Engineer: The target is uridine kinase from Mycobacteriales.
Target sequence: MSRSSQHDGSGIRRGSACHPGRAGPQEDPRAGVCCDGAVPQFVPITQDGLADLLADRLHALPGRRVIAVDAPDAAQPVAFAERAAERLRGTGRSAEVVALHDYVRPASLRMEFGREDEFSYRTAWFDYDAVRREVVDALREHGRWLPALWDETADRSARAAVRAAPADLVLFLAGPMLLGRDLAFDLTVRLDLSETALRRRTPQDEHWTIPALLRYDRENSETPTFSARWDHPDRPALSRD
Starting minibinder sequence: MSLLEKIKKYFKKNEGELSKEEKELLKKVIKVLEEKEDEGEEVDSFGVDNEKMIFEVAAYALAWYD

In silico complex, binder last:
């Protein structure tokens, strides 16, 4: 006998939604588990604490690994990735960071429909296909990666050399809109900003990217390994969902 | 409007539609924030954007102030 979902009445209300894969135990004939009845839970953590948590999980994952640090630029995902990589190196593990901004497309391609086009930012600004090929697949299949493809400031080839990966290399890929692109990460970290925090922390000349980021998050879901509330980077909180 | 006032307003408006877990969270965070206000501490609004965020912001505030 299957368990039923939580009951909803008719009318407009904050909806109940069930996620059967996460159902907890329920009572007898009324036993339905509804995810909508669950409230968010957070635990205070520091940036170093989150980096330590990653390092502990990676201790159980030997070999070459690719880790996503998914966040808007306003959350400074590269800075966190660099912090996490440094802590891993302190334990004797090889670690390096790839910034997604080193994989922007040439300006002629990403600005084809204007300098501040939301659709282009969401779909064409960063070369996710090149990242898949030159970073993720190359590391797994060939033990090497290309640290950078394009120099955003100079708008030309980065002229980076392909690097051989040590056998224990952890490679952090940091930047916006990484989750939901089928990039096959070994672990994923999401640094969450509310819309208010995103507007507060994004430079004014980059506010045009905010609708793209919000739409991407709404339309693309991939549950991260770790999710942290990053609205105030001095007071992060780890999601316990 | 302060975070405390926003949470109280939301709770009063929606109490009949809240689950047991939702009521418990909001009551607990209201108590904690009232204690901080009574102690003279100014509590950050956490940038509550709309009512959809109320539970996440409440849970976040509870984690840091309880």
């Amino acid at each position: 006998m299957s368990r039923s979902s939580q009951h909803d009445g008719s009318g407009i209300r904050r909806g109940s939604a069930c996620h059967p894969g996460r159902a907890g135990p329920q009572e007898d004939p009324r036993a339905g588990v509804c995810c909508d009845g669950a409230v968010p839970q957070f635990v205070p953590i520091t940036q170093d604490g989150l980096a330590d948590l990653l390092a502990d999980r990676l201790h159980a994952l030997p070999g070459r690994r690719v880790i996503a640090v998914d966040a808007p630029d306003a959350a400074q995902p590269v800075a966190f990735a660099e912090r996490a990589a440094e802590r891993l190196r302190g334990t004797g593990r090889s670690a390096e960071v790839v910034a997604l901004h080193d994989y922007v497309r040439p300006a002629s391609l990403r600005m084809e429909f204007g300098r501040e086009d939301e659709f282009s930012y969401r779909t064409a600004w960063f070369d996710y296909d090149a990242v898949r090929r030159e970073v993720v697949d190359a590391l797994r299949e060939h033990g090497r990666w290309l640290p950078a493809l394009w120099d955003e400031t100079a708008d030309r080839s980065a002229r980076a050399a392909v690097r051989a990966a040590p056998a224990d290399l952890v490679l952090f890929l940091a930047g916006p809109m990484l989750l939901g692109r089928d990039l096959a990460f070994d672990l994923t970290v999401r640094l969450d900003l509310s819309e208010t925090a995103l507007r507060r922390r994004t430079p004014q000349d980059e506010h045009w990217t905010i609708p793209a980021l919000l739409r991407y998050d709404r339309e693309n879901s991939e549950t991260p390994t770790f999710s942290a509330r990053w609205d105030h980077p001095d007071r992060p909180a780890l999601s316990r969902d | 409007m302060s975070l405390l006032e926003k949470i109280k307003k939301y709770f009063k408006k929606n109490e009949g539609e809240l689950s047991k877990e939702e009521k418990e969270l909001l009551k607990k965070v209201i108590k904690v924030l009232e204690e901080k206000e009574d102690e003279g501490e100014e509590v950050d609004s956490f940038g509550v954007d709309n009512e959809k965020m109320i539970f996440e912001v409440a849970a976040y505030a509870l984690a840091w102030y309880d």

Analyst: Nobody has measured binding here; the structures and the effects of every mutation are computed by a structure prediction model.

Engineer: Take Glu21→Met + Met53→Leu first. What do the old residues touch?

Analyst: Binder Glu21, on helix 2, lightly contacts the target's Gly37 and Val39. Met53, on helix 3, grazes target Ser194 and Arg229. The pair is predicted to be damaging, so the starting design remains the incumbent. The model no longer settles on a dependable placement, which leaves no new contacts to read. Both old contacts are slight and don't explain the loss, nor can it be assigned to one mutation.

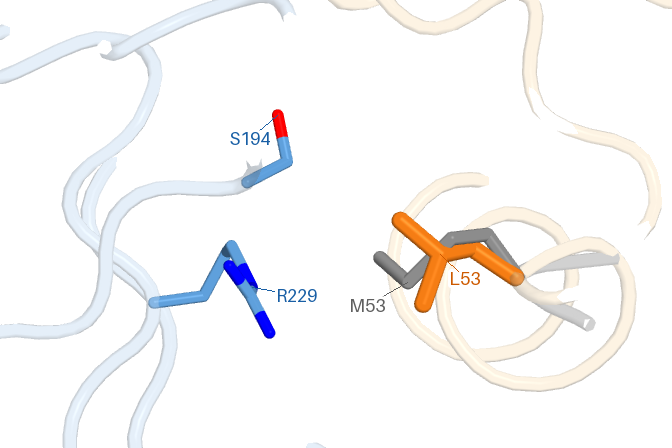
Met53→Leu on the binder, old side chain gray and new one orange, laid onto the earlier pose beside target Ser194 and Arg229 in blue. These views use one predicted model apiece and draw its polar contacts as dashes; some don't hold up in repeat predictions, and the text doesn't count them.

Engineer: Next is Glu21→Leu + Gly47→Ala + Tyr65→Gln, on the same starting design.

Analyst: Glu21 has the light contacts just described. Gly47, in the loop before helix 3, gives a backbone hydrogen bond to target Thr196, and Tyr65, near the end of helix 3, hydrogen-bonds to target Arg235. With all three changed, the modelled interaction gets weaker, and the incumbent stays. The new side chains have no reliable position. Glutamine is polar but lacks tyrosine's aromatic ring, which may matter beside Arg235, though three simultaneous changes hide the cause.

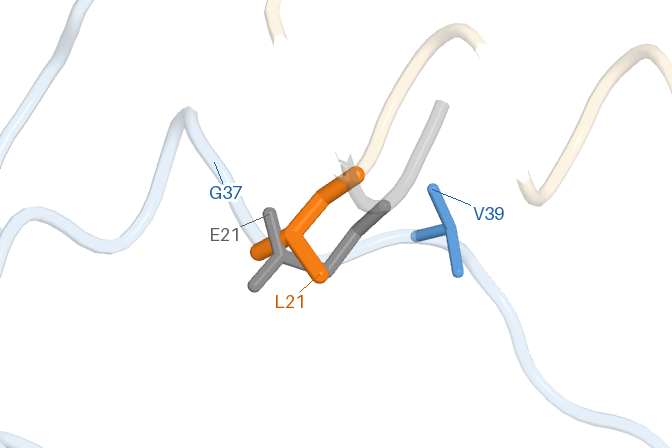
Glu21→Leu on the binder, laid onto the earlier pose near target Gly37 and Val39.

Engineer: What about Glu21→Ala + Met53→Leu + Ala63→Ser?

Analyst: The new position is Ala63, on helix 3, where the small side chain lies against target Phe42. Together these mutations are predicted to weaken binding, and the starting design is still the incumbent. Again the model gives no trustworthy pose. Serine is nearly as small as alanine but more polar, so it may suit the aromatic Phe42 less well; the other two changes could equally be responsible.

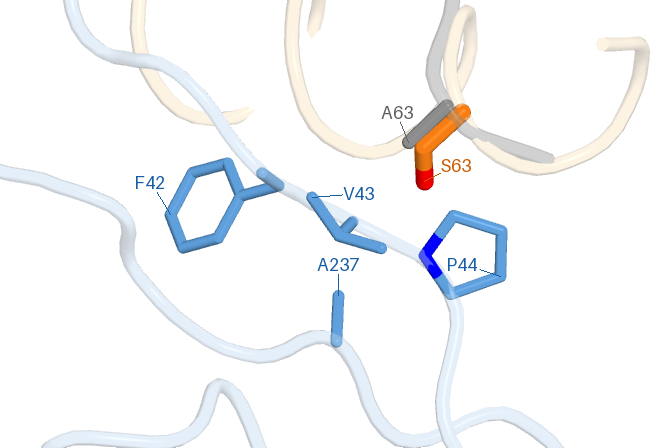
Ala63→Ser on the binder, laid onto the earlier pose near target Phe42, Val43, Pro44 and Ala237.

Engineer: Now Gly40→Ile + Glu42→Gly + Lys52→Glu. Do any of these residues touch the target?

Analyst: None does so steadily. Gly40 and Glu42 are in the loop between helices 2 and 3, and Lys52 is on helix 3. The combination is predicted to be advantageous, by a large margin, and becomes the incumbent with all three mutations carried forward. The pose shifts: Gly42 now makes a backbone hydrogen bond to target His232, and the unchanged Ser45 makes one to target Arg200. Removing the bulky, charged Glu42 side chain may help the loop approach, but nothing here separates the three contributions.

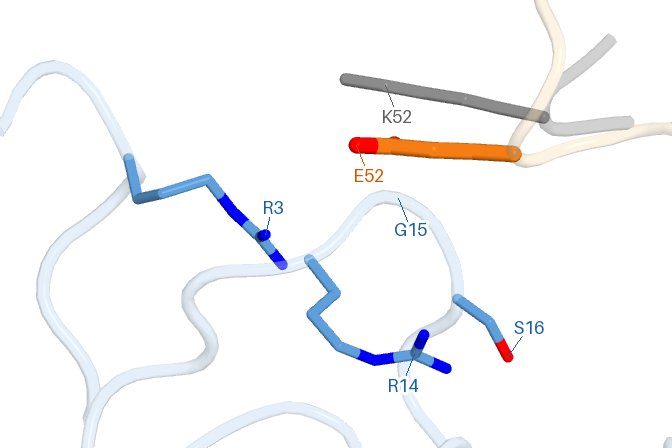
Lys52→Glu on the binder, with target Arg3, Arg14, Gly15 and Ser16 nearby.

Engineer: On that incumbent, consider Glu22→Tyr + Phe46→Gln + Met53→Tyr.

Analyst: Glu22, on helix 2, lies against target Val39. Phe46, in the loop, covers target Arg229 and Asp231, while Met53 still only grazes Ser194 and Arg229. This design is predicted to be severely harmful and is dropped. No confident arrangement of the new residues emerges. One plausible factor is the loss of phenylalanine's broad aromatic surface at position 46, but the three mutations were not tested apart.

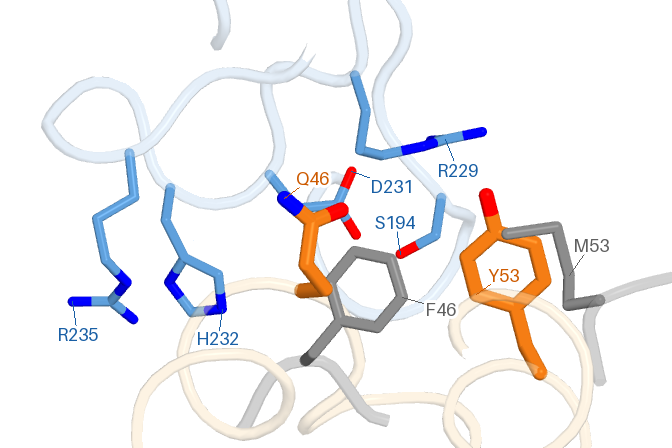
Phe46→Gln and Met53→Tyr on the binder, laid onto the earlier pose near target Ser194, Arg229, Asp231, His232 and Arg235.

Engineer: And Glu21→Val + Glu22→Ser, two neighbours on helix 2?

Analyst: Glu21 now lightly contacts target Asp36 as well as Gly37 and Val39; Glu22 keeps its packing on Val39. Binding is predicted to weaken greatly, so the incumbent is unchanged. The interface is no longer modelled with confidence. Serine is much shorter than glutamate and may cover Val39 poorly, but the change at Glu21 could be just as important.

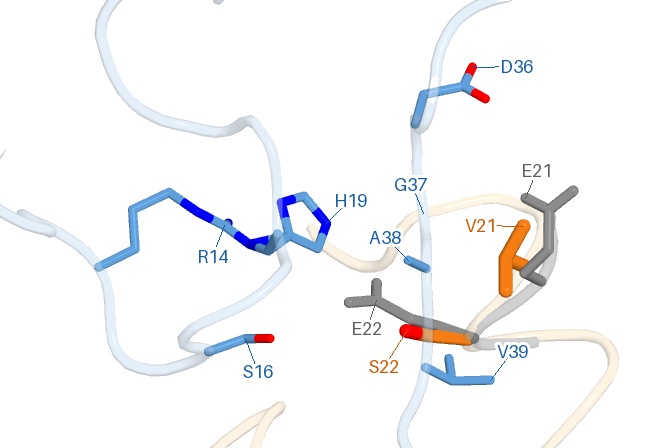
Glu21→Val and Glu22→Ser on the binder, laid onto the earlier pose near target Arg14, Ser16, His19, Asp36, Gly37, Ala38 and Val39.

Engineer: Then try Glu21→Leu alone, with the same light contacts at the start.

Analyst: Even by itself, this mutation is predicted to be strongly damaging. The incumbent holds, and the leucine has no dependable pose. Here the effect does belong to position 21. Leucine removes a negative charge and puts a greasy side chain in its place, which may be the problem, although glutamate's faint contacts don't account for so large a drop.

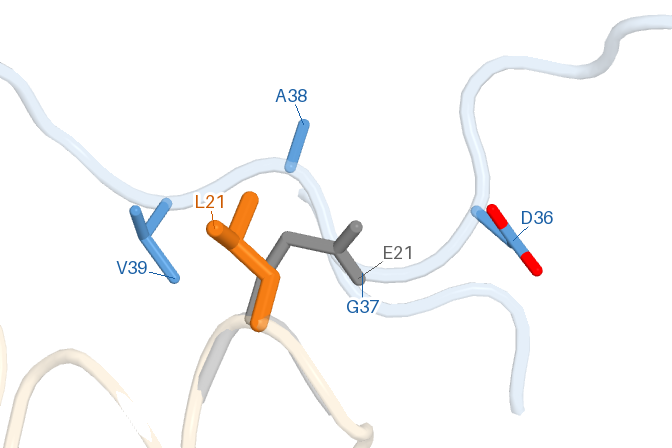
Glu21→Leu on the binder, laid onto the earlier pose near target Asp36, Gly37, Ala38 and Val39.

Engineer: What do Glu17→Asp + Leu25→Tyr + Glu56→Lys replace?

Analyst: Glu17, on helix 1, brushes target His19. Leu25, on helix 2, packs against Val39. Glu56, on helix 3, rests on target Phe42 and forms a salt bridge with target Arg229. The modelled interaction gets far weaker, and the incumbent survives. No new contacts can be trusted. Lysine at 56 would bring positive charge towards the positive Arg229, a likely contributor, though not an isolated one.

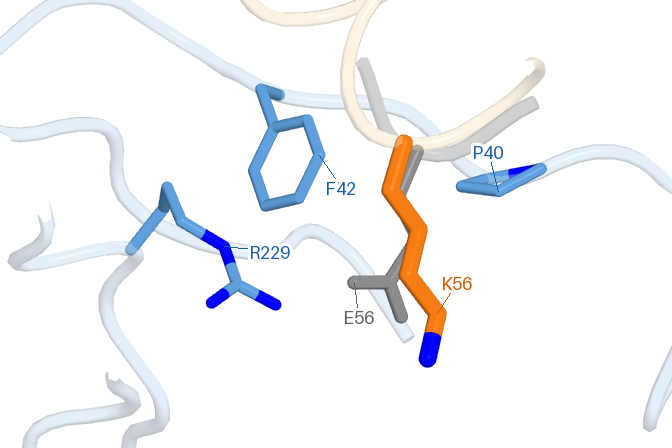
Glu56→Lys on the binder, laid onto the earlier pose near target Pro40, Phe42 and Arg229.

Engineer: Next, Glu41→Gln + Ser45→Lys + Phe55→Trp.

Analyst: Loop residue Glu41 lightly contacts target Arg235, and Ser45 has its backbone hydrogen bond to Arg200. Phe55, on helix 3, packs on target Pro40. The trio is predicted to be harmful, and heavily so; nothing is carried forward. The model loses its confident placement. Gln41 gives up a negative charge near one arginine and Lys45 adds a positive one near another, so charge may be part of the reason. The larger ring at 55 remains a separate suspect.

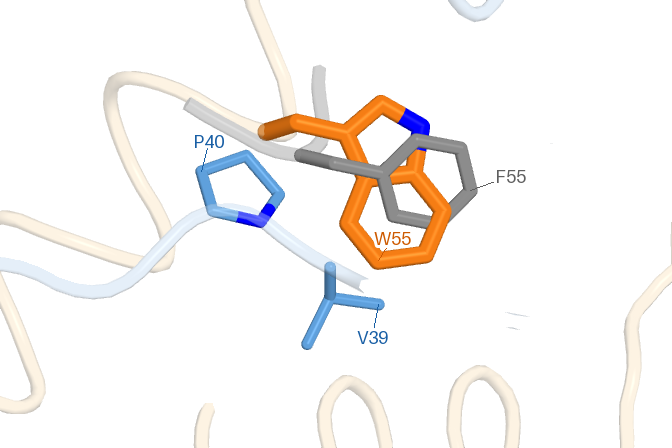
Phe55→Trp on the binder, laid onto the earlier pose near target Val39 and Pro40.

Engineer: Glu22→Gln comes alone. The glutamate packs on target Val39; what does glutamine do?

Analyst: It is predicted to be tolerated, with essentially no change, so the incumbent is kept and this mutation is not adopted. Gln22 packs on both Gly37 and Val39 of the target. In a shifted pose, the side chain of binder Ser19 also hydrogen-bonds to the backbone of Gly37, and Glu56 packs on Arg229. Glutamine is about the same size as glutamate, which probably preserves the cover over Val39 without the charge.

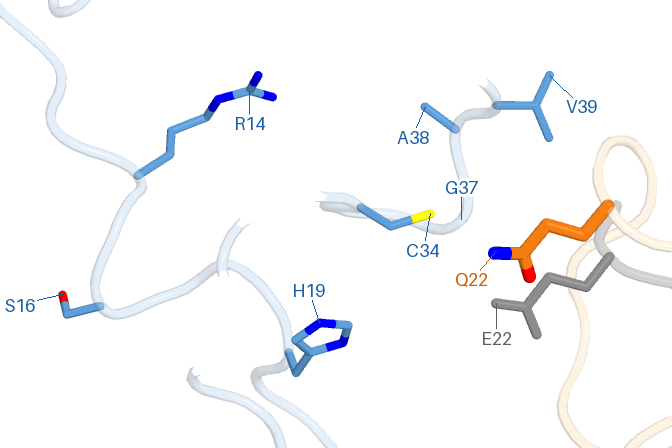
Glu22→Gln on the binder, with target Arg14, Ser16, His19, Cys34, Gly37, Ala38 and Val39 nearby.

Engineer: Ala61→Val is on helix 3. Is it at the interface?

Analyst: Ala61 has no steady contact with the target. Even so, the valine is predicted to be helpful, a plain gain, and the design with Val61 becomes the incumbent. Val61 doesn't touch the target either. Elsewhere, Tyr60 gains packing on target Arg235 and Ala63 on target Val43, while Phe46 loses Arg229 and Asp231. Any benefit must therefore be indirect, and the contacts alone don't say how it arises.

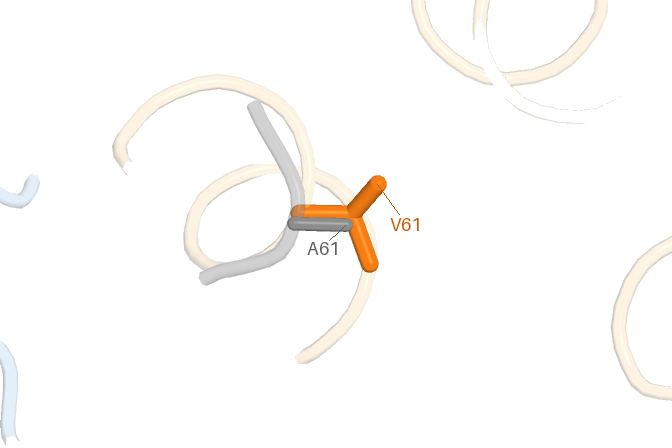
Ala61→Val on the binder, with no target residue close enough to be drawn.

Engineer: With Val61 in place, what about Glu51→Asp + Glu56→Lys?

Analyst: Glu51, on helix 3, has no steady target contact. Glu56 packs on target Pro40 and Phe42 and keeps its salt bridge with Arg229. The pair is predicted to be very damaging, leaving the incumbent as it was. This time there is a pose to inspect, though a shifted one: Asp51 still touches nothing steadily, while Lys56 packs on Pro40 with its positive charge close to Arg229. Repulsion in place of a salt bridge is the likeliest reason.

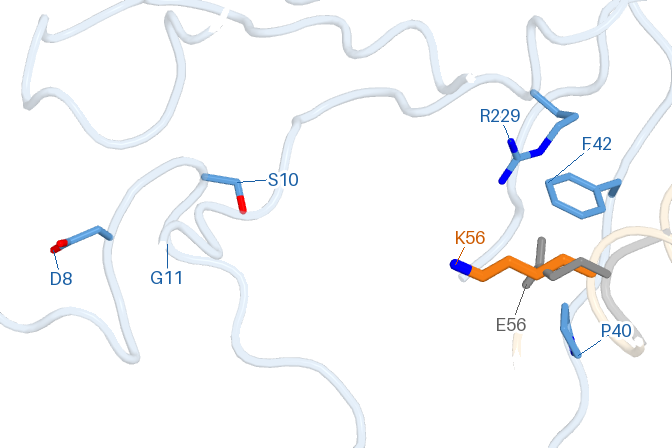
Glu56→Lys on the binder, with target Asp8, Ser10, Gly11, Pro40, Phe42 and Arg229 nearby.

Engineer: Now Glu17→Leu + Glu52→Lys + Phe55→Leu. Position 52 goes back to lysine here.

Analyst: Glu17 no longer has a steady contact. Glu52 sits near target Asp8, an unfavourable match of like charges, and Phe55 packs on Pro40. Binding is predicted to weaken sharply, so none of the three is kept. The new side chains can't be placed with confidence. Lysine should suit Asp8 better on charge, yet that doesn't rescue the design. Leucine's lack of an aromatic ring at 55 may contribute, but the mutations were not separated.

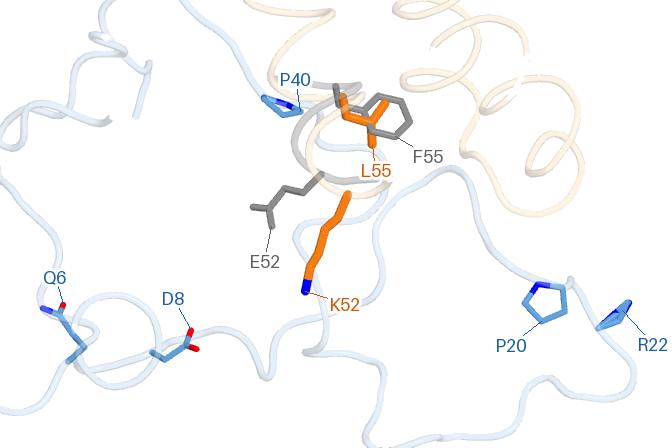
Glu52→Lys and Phe55→Leu on the binder, near target Gln6, Asp8, Pro20, Arg22 and Pro40.

Engineer: Glu22→Gln returns, joined by Met53→Ala. What are the starting contacts?

Analyst: Glu22 packs on target Val39, and Met53 now packs on target Ser194. The two together are predicted to strengthen binding, plainly, and both join the incumbent. Gln22 again covers Gly37 and Val39, and Ser19 regains its side-chain hydrogen bond to the backbone of Gly37. Ala53 has no steady contact. Ser45 packs on Arg200 but loses its backbone hydrogen bond there. Gln22 alone was neutral in an earlier incumbent, so Ala53 may matter, but it was never tested by itself.

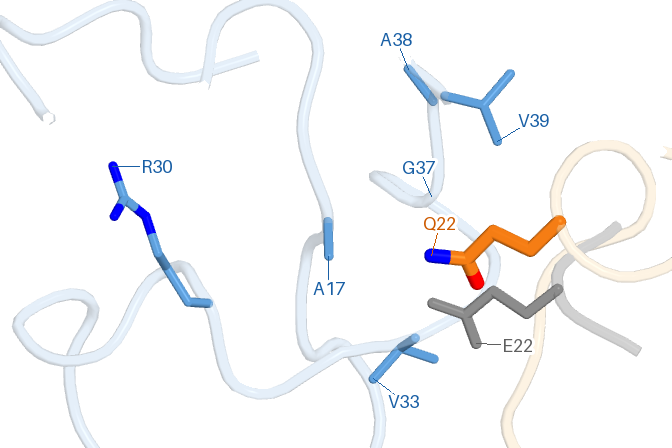
Glu22→Gln on the binder, with target Ala17, Arg30, Val33, Gly37, Ala38 and Val39 nearby.

Engineer: And Ala63→Trp, where the alanine packs on target Phe42?

Analyst: That single mutation is predicted to be highly damaging, and the incumbent stands. The tryptophan has no reliable pose. Its bulk is probably too much for a place where alanine already lies against Phe42.

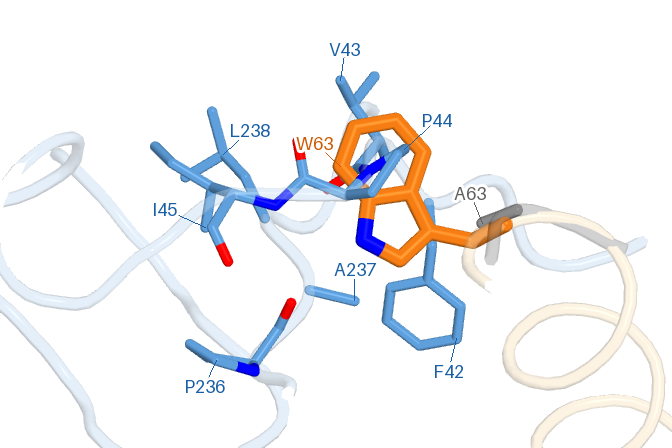
Ala63→Trp on the binder, laid onto the earlier pose near target Phe42, Val43, Pro44, Ile45, Pro236, Ala237 and Leu238.

Engineer: Which design is best overall?

Analyst: The one carrying Glu22→Gln, Gly40→Ile, Glu42→Gly, Lys52→Glu, Met53→Ala and Ala61→Val. It is predicted to be far better than the starting design.
Best design sequence: MSLLEKIKKYFKKNEGELSKEQKELLKKVIKVLEEKEDEIEGVDSFGVDNEEAIFEVAAYVLAWYD

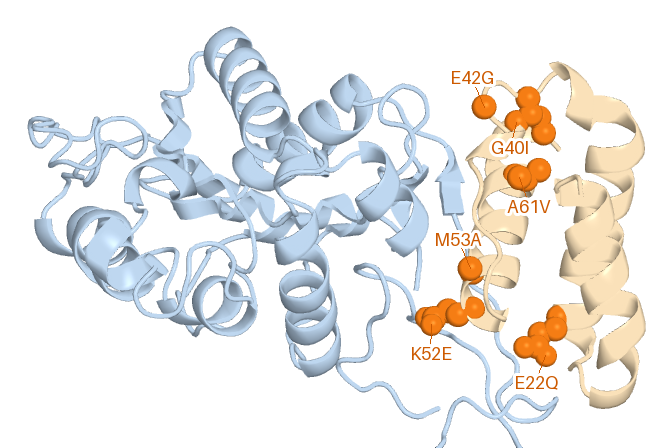
The whole final complex, target pale blue and binder pale orange, with the side chains that differ from the start as orange spheres.

Engineer: So what does this target want from a binder?

Analyst: The predictions favor a helix 3 that lays mixed chemistry across the target. Phe55, Ala59 and Ala63 cover Pro40 and Phe42; Tyr60 and Trp64 add aromatic packing and hydrogen bonds around Arg235 and Pro236. Position 63 should stay small: tryptophan fails alone, and serine fails in company. Keep phenylalanine at 55 for now, since tryptophan and leucine both appear only in losing combinations.

Position 56 calls for a negative charge facing Arg229. Lysine loses both times, each time with other mutations, but the modelled clash of charges supports avoiding it.

On helix 2, Leu25 and a glutamine or glutamate at 22 cover Val39. Glu21 is best left alone: leucine alone is damaging, and every other replacement sits in a losing design, even though its contacts don't explain why.

In the loop, Ser45 and Phe46 meet Arg200 and His232, and Glu41 contacts Arg235. Extra positive charge near these arginines looks unwise, though that too was tested only in combination. Finally, Val61 shows that a residue away from the target can matter to the prediction.